# Shaping a minibinder against an NHL repeat protein

The target is an NHL repeat-containing protein from bdelloid rotifers, or possibly one domain of it. Its binding site consists mostly of beta strands, with a few loops alongside, and the binder is a 78-residue miniprotein.

Target sequence: MDENGSLYVTDYGKAEVRRYRRGESQGTVVAGGNGSGNRLDQLSFPQYVFVDRDHSMYVSDQGNARVMKWVEGAKQGIVVAGGQGEGNGLTQLYYPRGVVVDQLGTVYVADGGNHRIMRWPKGATQGSVIVGGNGQEGQSNQLNGPIGLSFDRHGNLYVVDLGNHRVQKFNIDSNA

Starting binder: MTVEIVLGPDGRIFASSVYPEDDDPDVLALFKAVLKPNKKVTAIVLSEDGEVKEEVVPAEDVEVYVEDGEIKVRIRLH

Here is the predicted structure of the unmutated complex.
């Protein structure tokens, strides 16, 4: 109600996310911060972060091949994508990069090492490949080391296909 | 602490290790404060002609701004 926005900063080396509020000279650890590791209260080489409207943090927990969700105030995270070992299966990720989450809680992750974008509906135990996984050439259904993604205000998904040096736009199909 | 931001040609953020929750001026000021001069920013910039560049710049060369309700980032190259 009287809450102000915050700045969230991922510390790759300390395996934590810090939140800074206005007037704070030092951040507060809000995810990880219990040593580097694979427990639910830990992170390992976390890279990128997305925060939803409920102040939940979604972290690409690269060293554990998973995306972690940390509800505000929680002492540990929830695995929302990957986390079944490093690999290319539908329950796995390899070198996850950028993450965005839509208003339904669906997680989209650039699964960079598998050259694909994965979609994980809220509560799903496995994901689906929405683009890529078909080779690393420059055809429109192929990606090479995707690193980031973003939605525009119309709900279109844009992907930075780093290895092919392009941004691609995808119209999310409601029947897919 | 390493700050890494993936940018499109229009300044749109595609991934970042630093996330401003909203476009409140105080949050944007915090963004700039966290990028203190002794920290460097790795920007992975995709140009409109398809060129991808990795730039490591001083934090003072990073501009954070709002355009059409979106937080965007521009880097100053020398």
């Amino acid at each position: 109600m009287d809450e102000n926005g915050s700045l969230y900063v991922t510390d790759y080396g300390k395996a934590e996310v810090r939140r800074y509020r206005r007037g704070e000279s030092q951040g507060t650890v809000v995810a990880g911060g219990n040593g580097s590791g694979n427990r639910l209260d830990q992170l390992s080489f976390p890279q990128y972060v997305f925060v939803d409207r409920d102040h939940s943090m979604y972290v690409s927990d690269q060293g554990n091949a998973r995306v972690m969700k940390w509800v505000e105030g929680a002492k540990q995270g929830i695995v929302v994508a990957g986390g079944q070992g490093e690999g290319n299966g539908l329950t796995q990720l390899y070198y996850p990069r950028g993450v965005v989450v839509d208003q339904l809680g669906t997680v989209y992750v650039a699964d960079g090492g598998n050259h694909r974008i994965m979609r994980w509906p809220k509560g799903a135990t496995q994901g689906s490949v929405i683009v890529g996984g078909n080779g690393q050439e420059g055809q429109s259904n192929q990606l090479n080391g995707p690193i980031g993604l973003s939605f525009d205000r119309h709900g279109n998904l844009y992907v930075v296909d780093l290895g092919n040096h392009r941004v691609q736009k995808f119209n999310i199909d409601s029947n897919a | 602490m390493t700050v890494e931001i993936v940018l499109g040609p229009d300044g749109r953020i595609f991934a970042s290790s630093v996330y401003p929750e909203d476009d409140d001026p105080d949050v944007l000021a915090l963004f700039k404060a966290v990028l203190k001069p002794n920290k460097k920013v790795t920007a992975i910039v995709l140009s409109e002609d398809g060129e991808v560049k990795e730039e490591v710049v001083p934090a003072e060369d990073v501009e954070v701004y709002v355009e059409d309700g979106e937080i965007k980032v521009r880097i100053r190259l020398h």

Every structure and change in binding here is computed, not measured. Each variant makes one or two swaps in the binder and is compared with the current lead, initially the starting design.

## Along the target's strands

Q: Is the S17V, E21F variant predicted to retain less affinity than the starting design?

A: Yes, far less, and the model cannot place it reliably. Binder S17 hydrogen-bonds through its backbone to target T10, while binder E21 hydrogen-bonds to target S6 and H55. Phenylalanine cannot reproduce glutamate's polar side-chain bonds, which may matter, but either swap could be responsible.

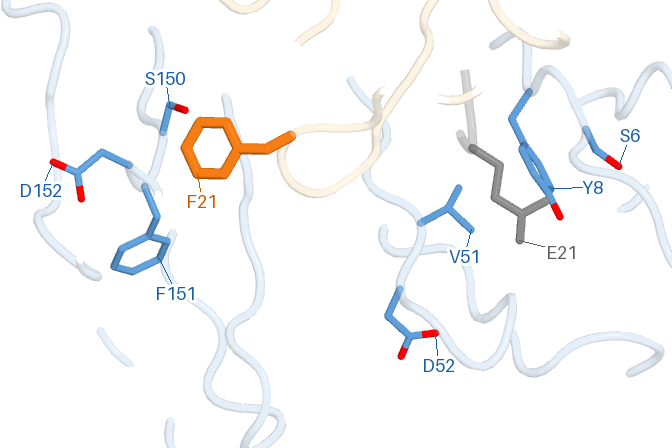
E21F on the earlier design's pose near target S6, Y8 and V51, with the old side chain gray, the new one orange and target residues blue. Each close-up shows one of several predicted models, with close polar atoms joined by dashes; the discussion ignores those that don't recur across predictions.

Q: Does E4N count as a predicted gain, a loss or neutral for binding?

A: A gain, and it becomes the current lead. In the binder's first strand, E4 rests against target Y48 and hydrogen-bonds to it. The shorter, uncharged N4 only grazes target Q47 and Y48, while binder V6 now reaches Y48. With some contacts lost elsewhere, these changes do not clearly explain the improvement.

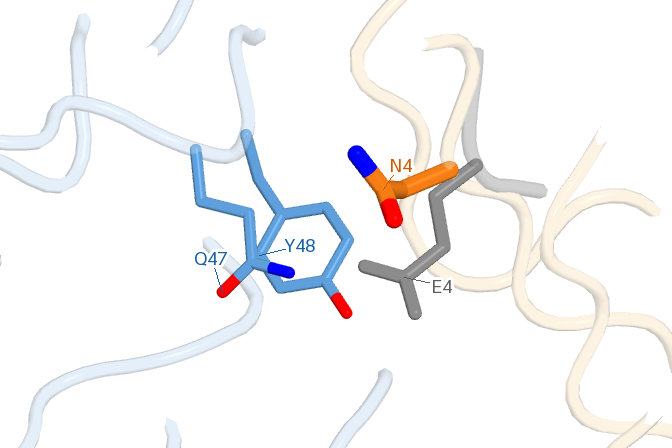
E4N beside target Q47 and Y48.

Q: Would V18I be expected to raise or lower binding?

A: Neither, so the lead stays. Valine and isoleucine both sit against target L7 and V9 from the binder's third strand. This hydrophobic patch seems to accept the extra carbon without rewarding it.

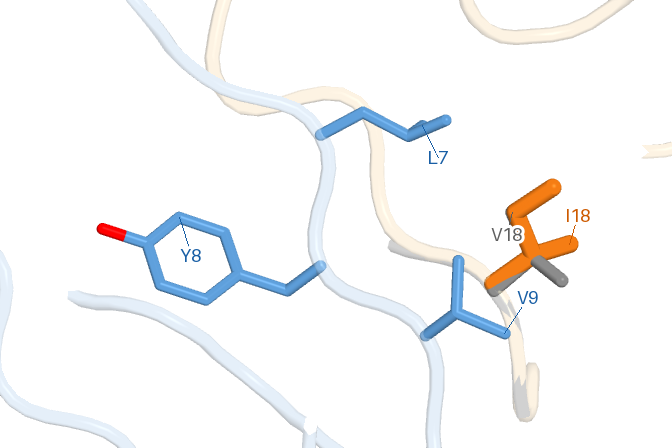
V18I beside target L7, Y8 and V9.

Q: Is a colleague right to expect the A15Q, L46V variant to bind more poorly?

A: No, it is predicted to bind more strongly, and both swaps join the lead. In the binder's second strand, A15 touches only target Y48. Q15 also reaches target G98 and G148, and its amide hydrogen-bonds to the backbone of target V99 and L149.

In the fourth strand, V46 keeps leucine's contact with target V167 and adds V160. Nearby, binder G50 and V52 form backbone bonds with target V167 and H165, respectively. Either swap could plausibly help, so they share the credit.

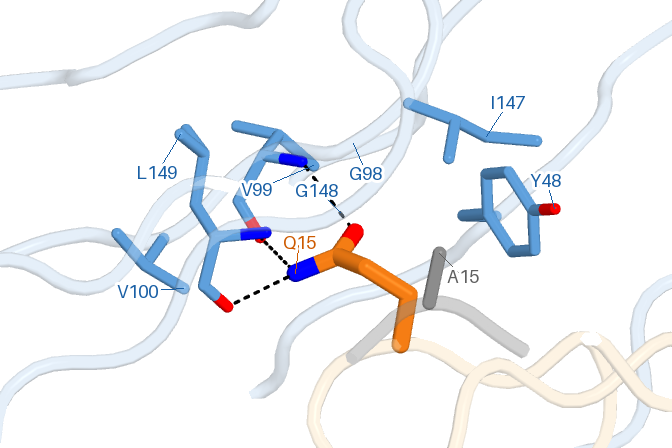
A15Q among target Y48, G98, V99, G148 and L149.

## The binder's middle strands, loops and helix

Q: Is predicted binding preserved with Y19A?

A: No, it is reduced. Binder Y19, in the third strand, lies across target V49, F50 and V51 and hydrogen-bonds to the V51 backbone. Alanine keeps the backbone pairing with target Y8 and the V49 contact but loses the rest. The ring and its hydroxyl probably supply the missing grip.

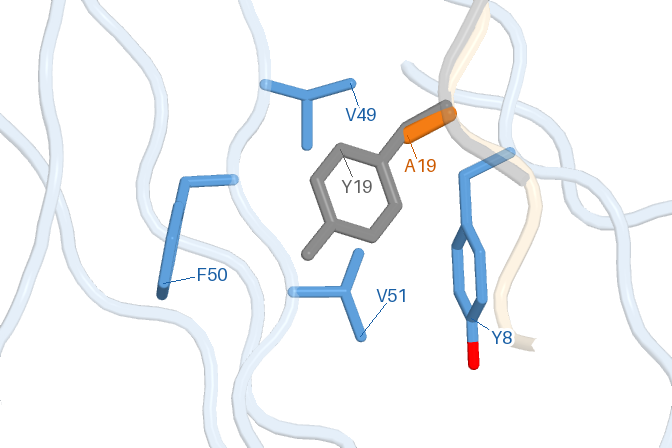
Y19A beside target Y8, V49, F50 and V51.

Q: Does the R12I variant retain less affinity in the prediction?

A: Yes, much less, with no dependable bound structure. From a binder loop, R12 hydrogen-bonds to target S150. Isoleucine has neither arginine's reach nor its polar tip, which may account for part of so large a drop.

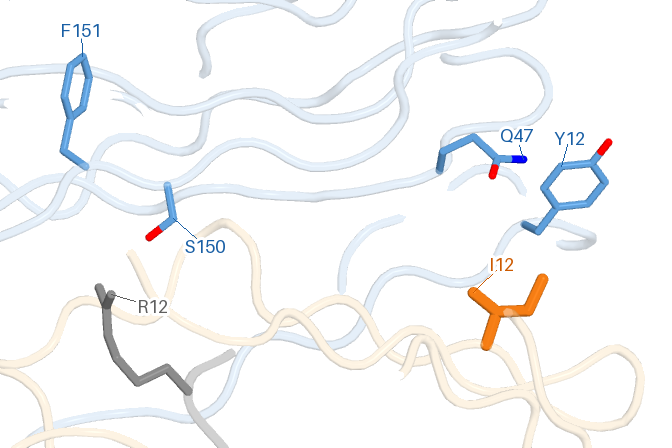
R12I on the earlier design's pose near target S150 and F151.

Q: How should we label S16A for predicted binding: gain, loss or neutral?

A: A large loss, and its position on the target becomes uncertain. Binder S16, at the end of the second strand, only brushes target Y48 and V49. Alanine removes just a hydroxyl, and these faint contacts do not explain the result.

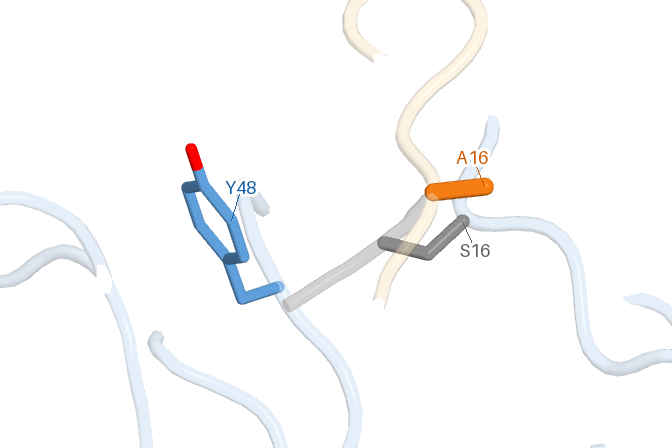
S16A beside target Y48.

Q: Would F14G with V27F be expected to raise or lower binding?

A: Lower it sharply, most likely, as no convincing complex emerges. Binder F14 covers target S150, Y158 and V160, and V27, in the binder's helix, meets target G5 and S6. Glycine strips a strand of a hydrophobic side chain, while phenylalanine may crowd the target loop. The two effects cannot be separated.

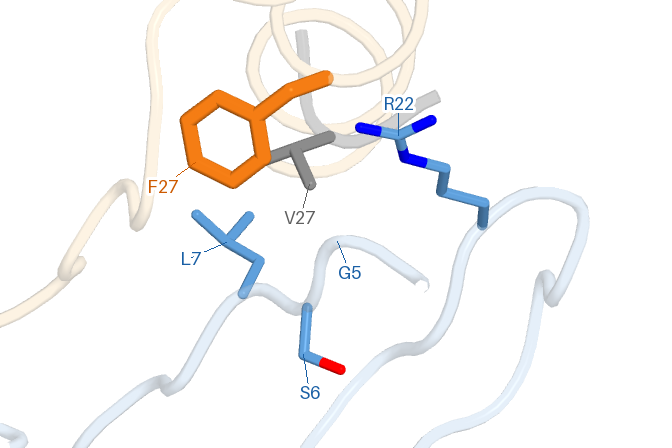
V27F near target G5, S6, L7 and R22.

Q: Is it true that the V18I, Y19A variant is predicted to bind more poorly than the current lead?

A: Yes. Binder I18 still meets target L7 and V9, while A19 again gives up target F50 and V51. Since V18I looks neutral on an earlier lead and Y19A is harmful alone, the missing tyrosine is the likely cause.

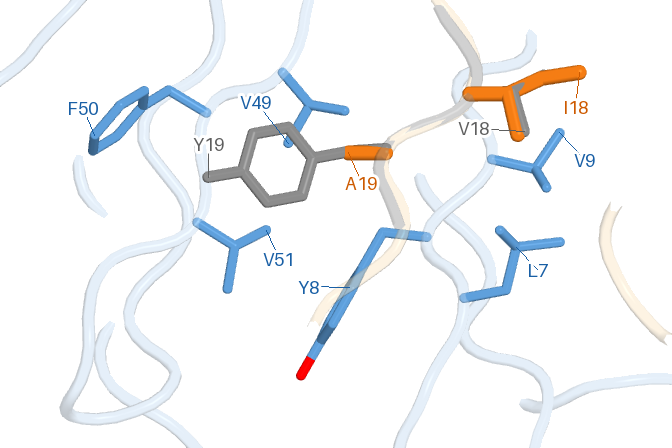
V18I and Y19A beside target L7, V9, V49, F50 and V51.

Q: Does modelled binding survive S16Y with S17L?

A: No, it falls steeply, leaving no trustworthy placement. In the lead, binder S16 sits lightly by target Y48 and V49, and S17 pairs its backbone with target T10. Larger, more hydrophobic side chains may not fit this stretch, though even alanine fares badly at 16, so bulk may be only part of the story.

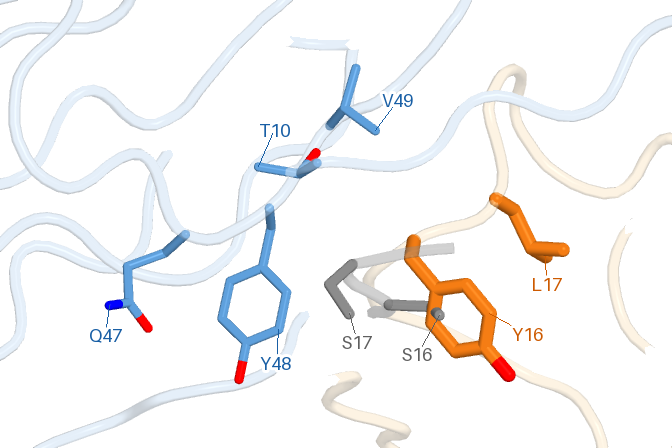
S16Y and S17L on the earlier design's pose near target T10, Q47, Y48 and V49.

## Around the binder's second strand

Q: Is the V6P, F14Y variant expected to hold less affinity than the current lead?

A: Yes, far less, and the model settles on no clear binding mode. Binder V6 rests on hydrophobic target I147 and V160, with binder F14 also touching V160. Proline lacks a backbone NH and can disrupt a strand, while tyrosine brings a hydroxyl into a largely nonpolar contact. Either could contribute.

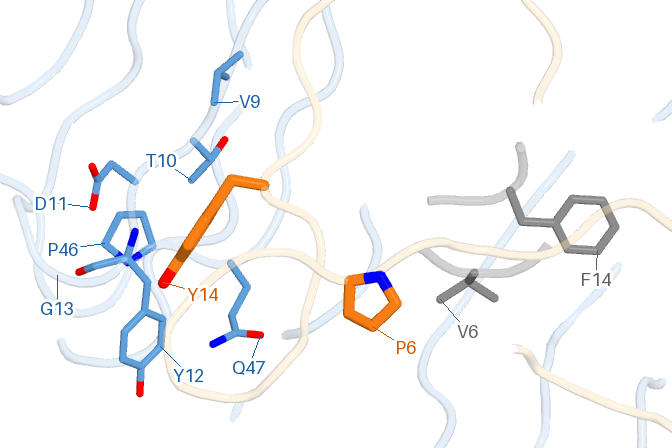
V6P and F14Y on the earlier design's pose, with target V9, D11, Y12, P46 and Q47 among the residues drawn.

Q: Is Y19S a gain, a loss or neutral in the prediction?

A: A loss. Binder S19 keeps the backbone pairing with target Y8 but none of tyrosine's contacts with target V49, F50 and V51. Together with the alanine result, this suggests the position needs a large side chain, and that a hydroxyl on a short one is no substitute.

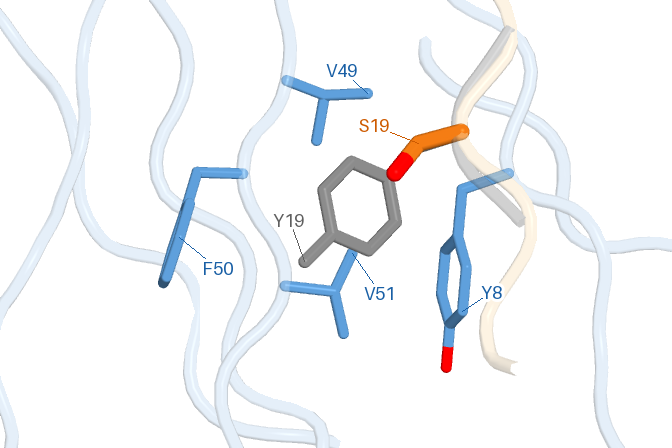
Y19S beside target Y8, V49, F50 and V51.

Q: Should we expect F14E with S17G to raise or lower binding?

A: Lower it greatly, with no reliable model of the complex. Glutamate puts a charge where binder F14 meets target Y158 and V160, and glycine may loosen the binder loop that pairs with target T10. Both are plausible costs, and neither is tested alone.

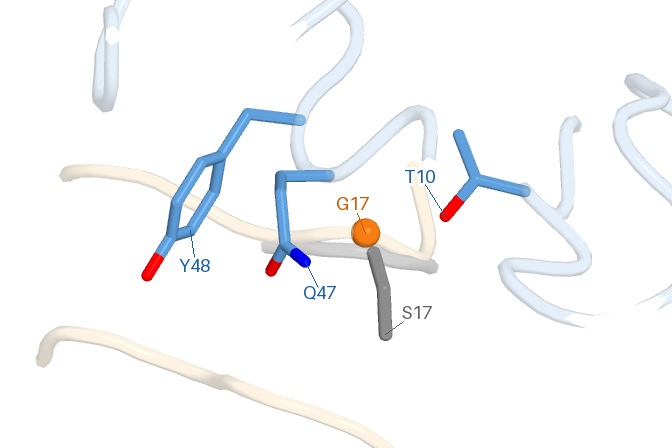
S17G near target T10, Q47 and Y48.

Q: A colleague expects weaker binding from the F14L, Q15L variant. Does the prediction agree?

A: Yes, it is much weaker, although the binder still finds a place on the target. Binder L14 loses phenylalanine's contact with target Y158 and only skims L149, S150 and V160. Binder L15 touches target Y48, G98 and I147, but cannot make glutamine's hydrogen bonds to the target's V99 and L149 backbone. This variant alone cannot tell us which loss matters more.

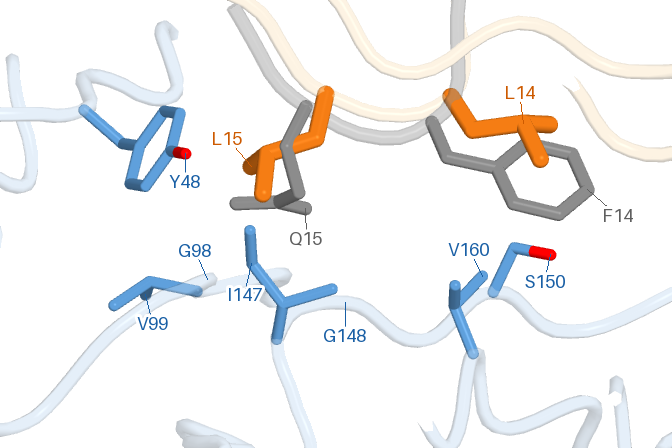
F14L and Q15L near target Y48, G98, V99, I147, S150 and V160.

Q: Is predicted binding preserved in the S17N, V27I variant?

A: Preserved and improved, so both swaps enter the lead. Binder N17 keeps serine's backbone pairing with target T10 and adds a side-chain hydrogen bond to the T10 backbone. Binder I27 retains valine's contacts with target G5 and S6 and extends to R22. Each modest enlargement seems to find a new partner, but their contributions are not separated.

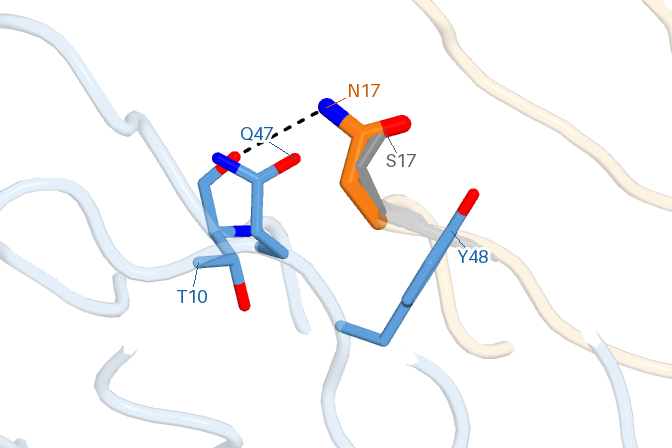
S17N beside target T10, Q47 and Y48.

Q: Does F14L on its own retain less predicted affinity than the current lead?

A: No, about the same, and the lead keeps F14. Leucine again trades phenylalanine's contacts with target S150, Y158 and V160 for a light touch on L149, S150 and V160. The ring therefore seems dispensable here. That points to Q15L as the likelier cause of the earlier pair's drop, although the lead has changed in between.

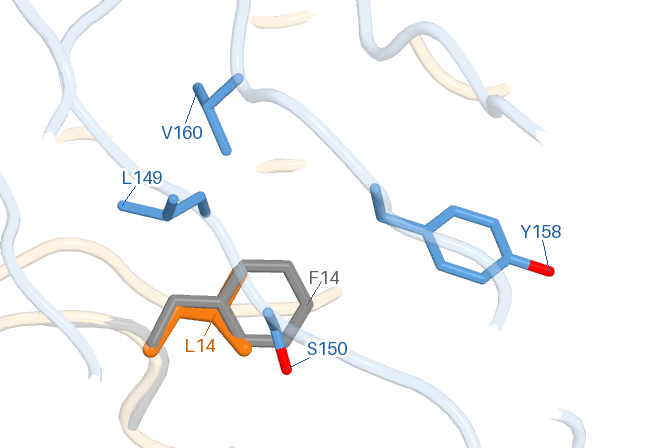
F14L beside target L149, S150, Y158 and V160.

## The interface as a whole

The best design carries E4N, A15Q, S17N, V27I and L46V. It has a confidently modelled interface and is predicted to bind far better than the starting design.

Final binder: MTVNIVLGPDGRIFQSNVYPEDDDPDILALFKAVLKPNKKVTAIVVSEDGEVKEEVVPAEDVEVYVEDGEIKVRIRLH

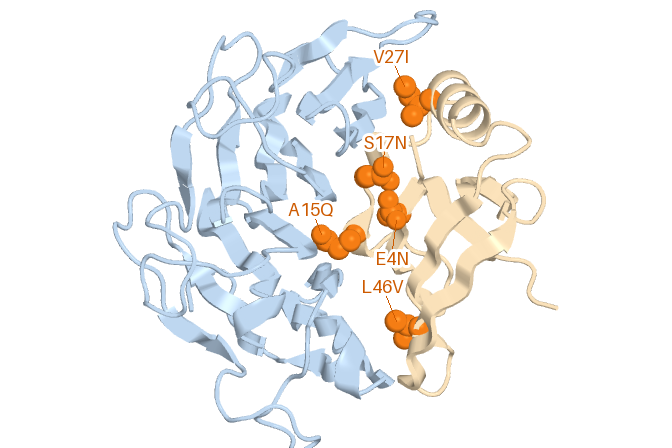
The final complex, with the target pale blue, the binder pale orange and side chains that differ from the start shown as orange spheres.

The predictions favor a binder that pairs its backbone with the target's, at S6, Y8, T10, H165 and V167, and supports that pairing with hydrophobic contacts. Valine or isoleucine at binder 18 suits target L7 and V9, while valines at 6 and 46 meet target V160. Binder 14 accepts phenylalanine or leucine, and binder 19 favors tyrosine's large ring over target V49 to V51.

The predictions also favor polar side chains that reach the target's backbone: binder Q15 for target V99 and L149, N17 for T10, and R12 for F151 and the neighboring S150. Binder S16 is worth keeping and N4 is preferred to glutamate, though the contacts explain neither. The support for Q15, N17, I27 and V46 comes from paired swaps.

The clearest things to avoid are a small side chain at binder 19, isoleucine at 12 and alanine at 16. Leucine at 15 is a likely liability. Proline at 6, phenylalanine at 21 or 27, tyrosine at 16, glycine, glutamate or tyrosine at 14, and valine, leucine or glycine at 17 appear only in poorly performing pairs, so each remains a suspect.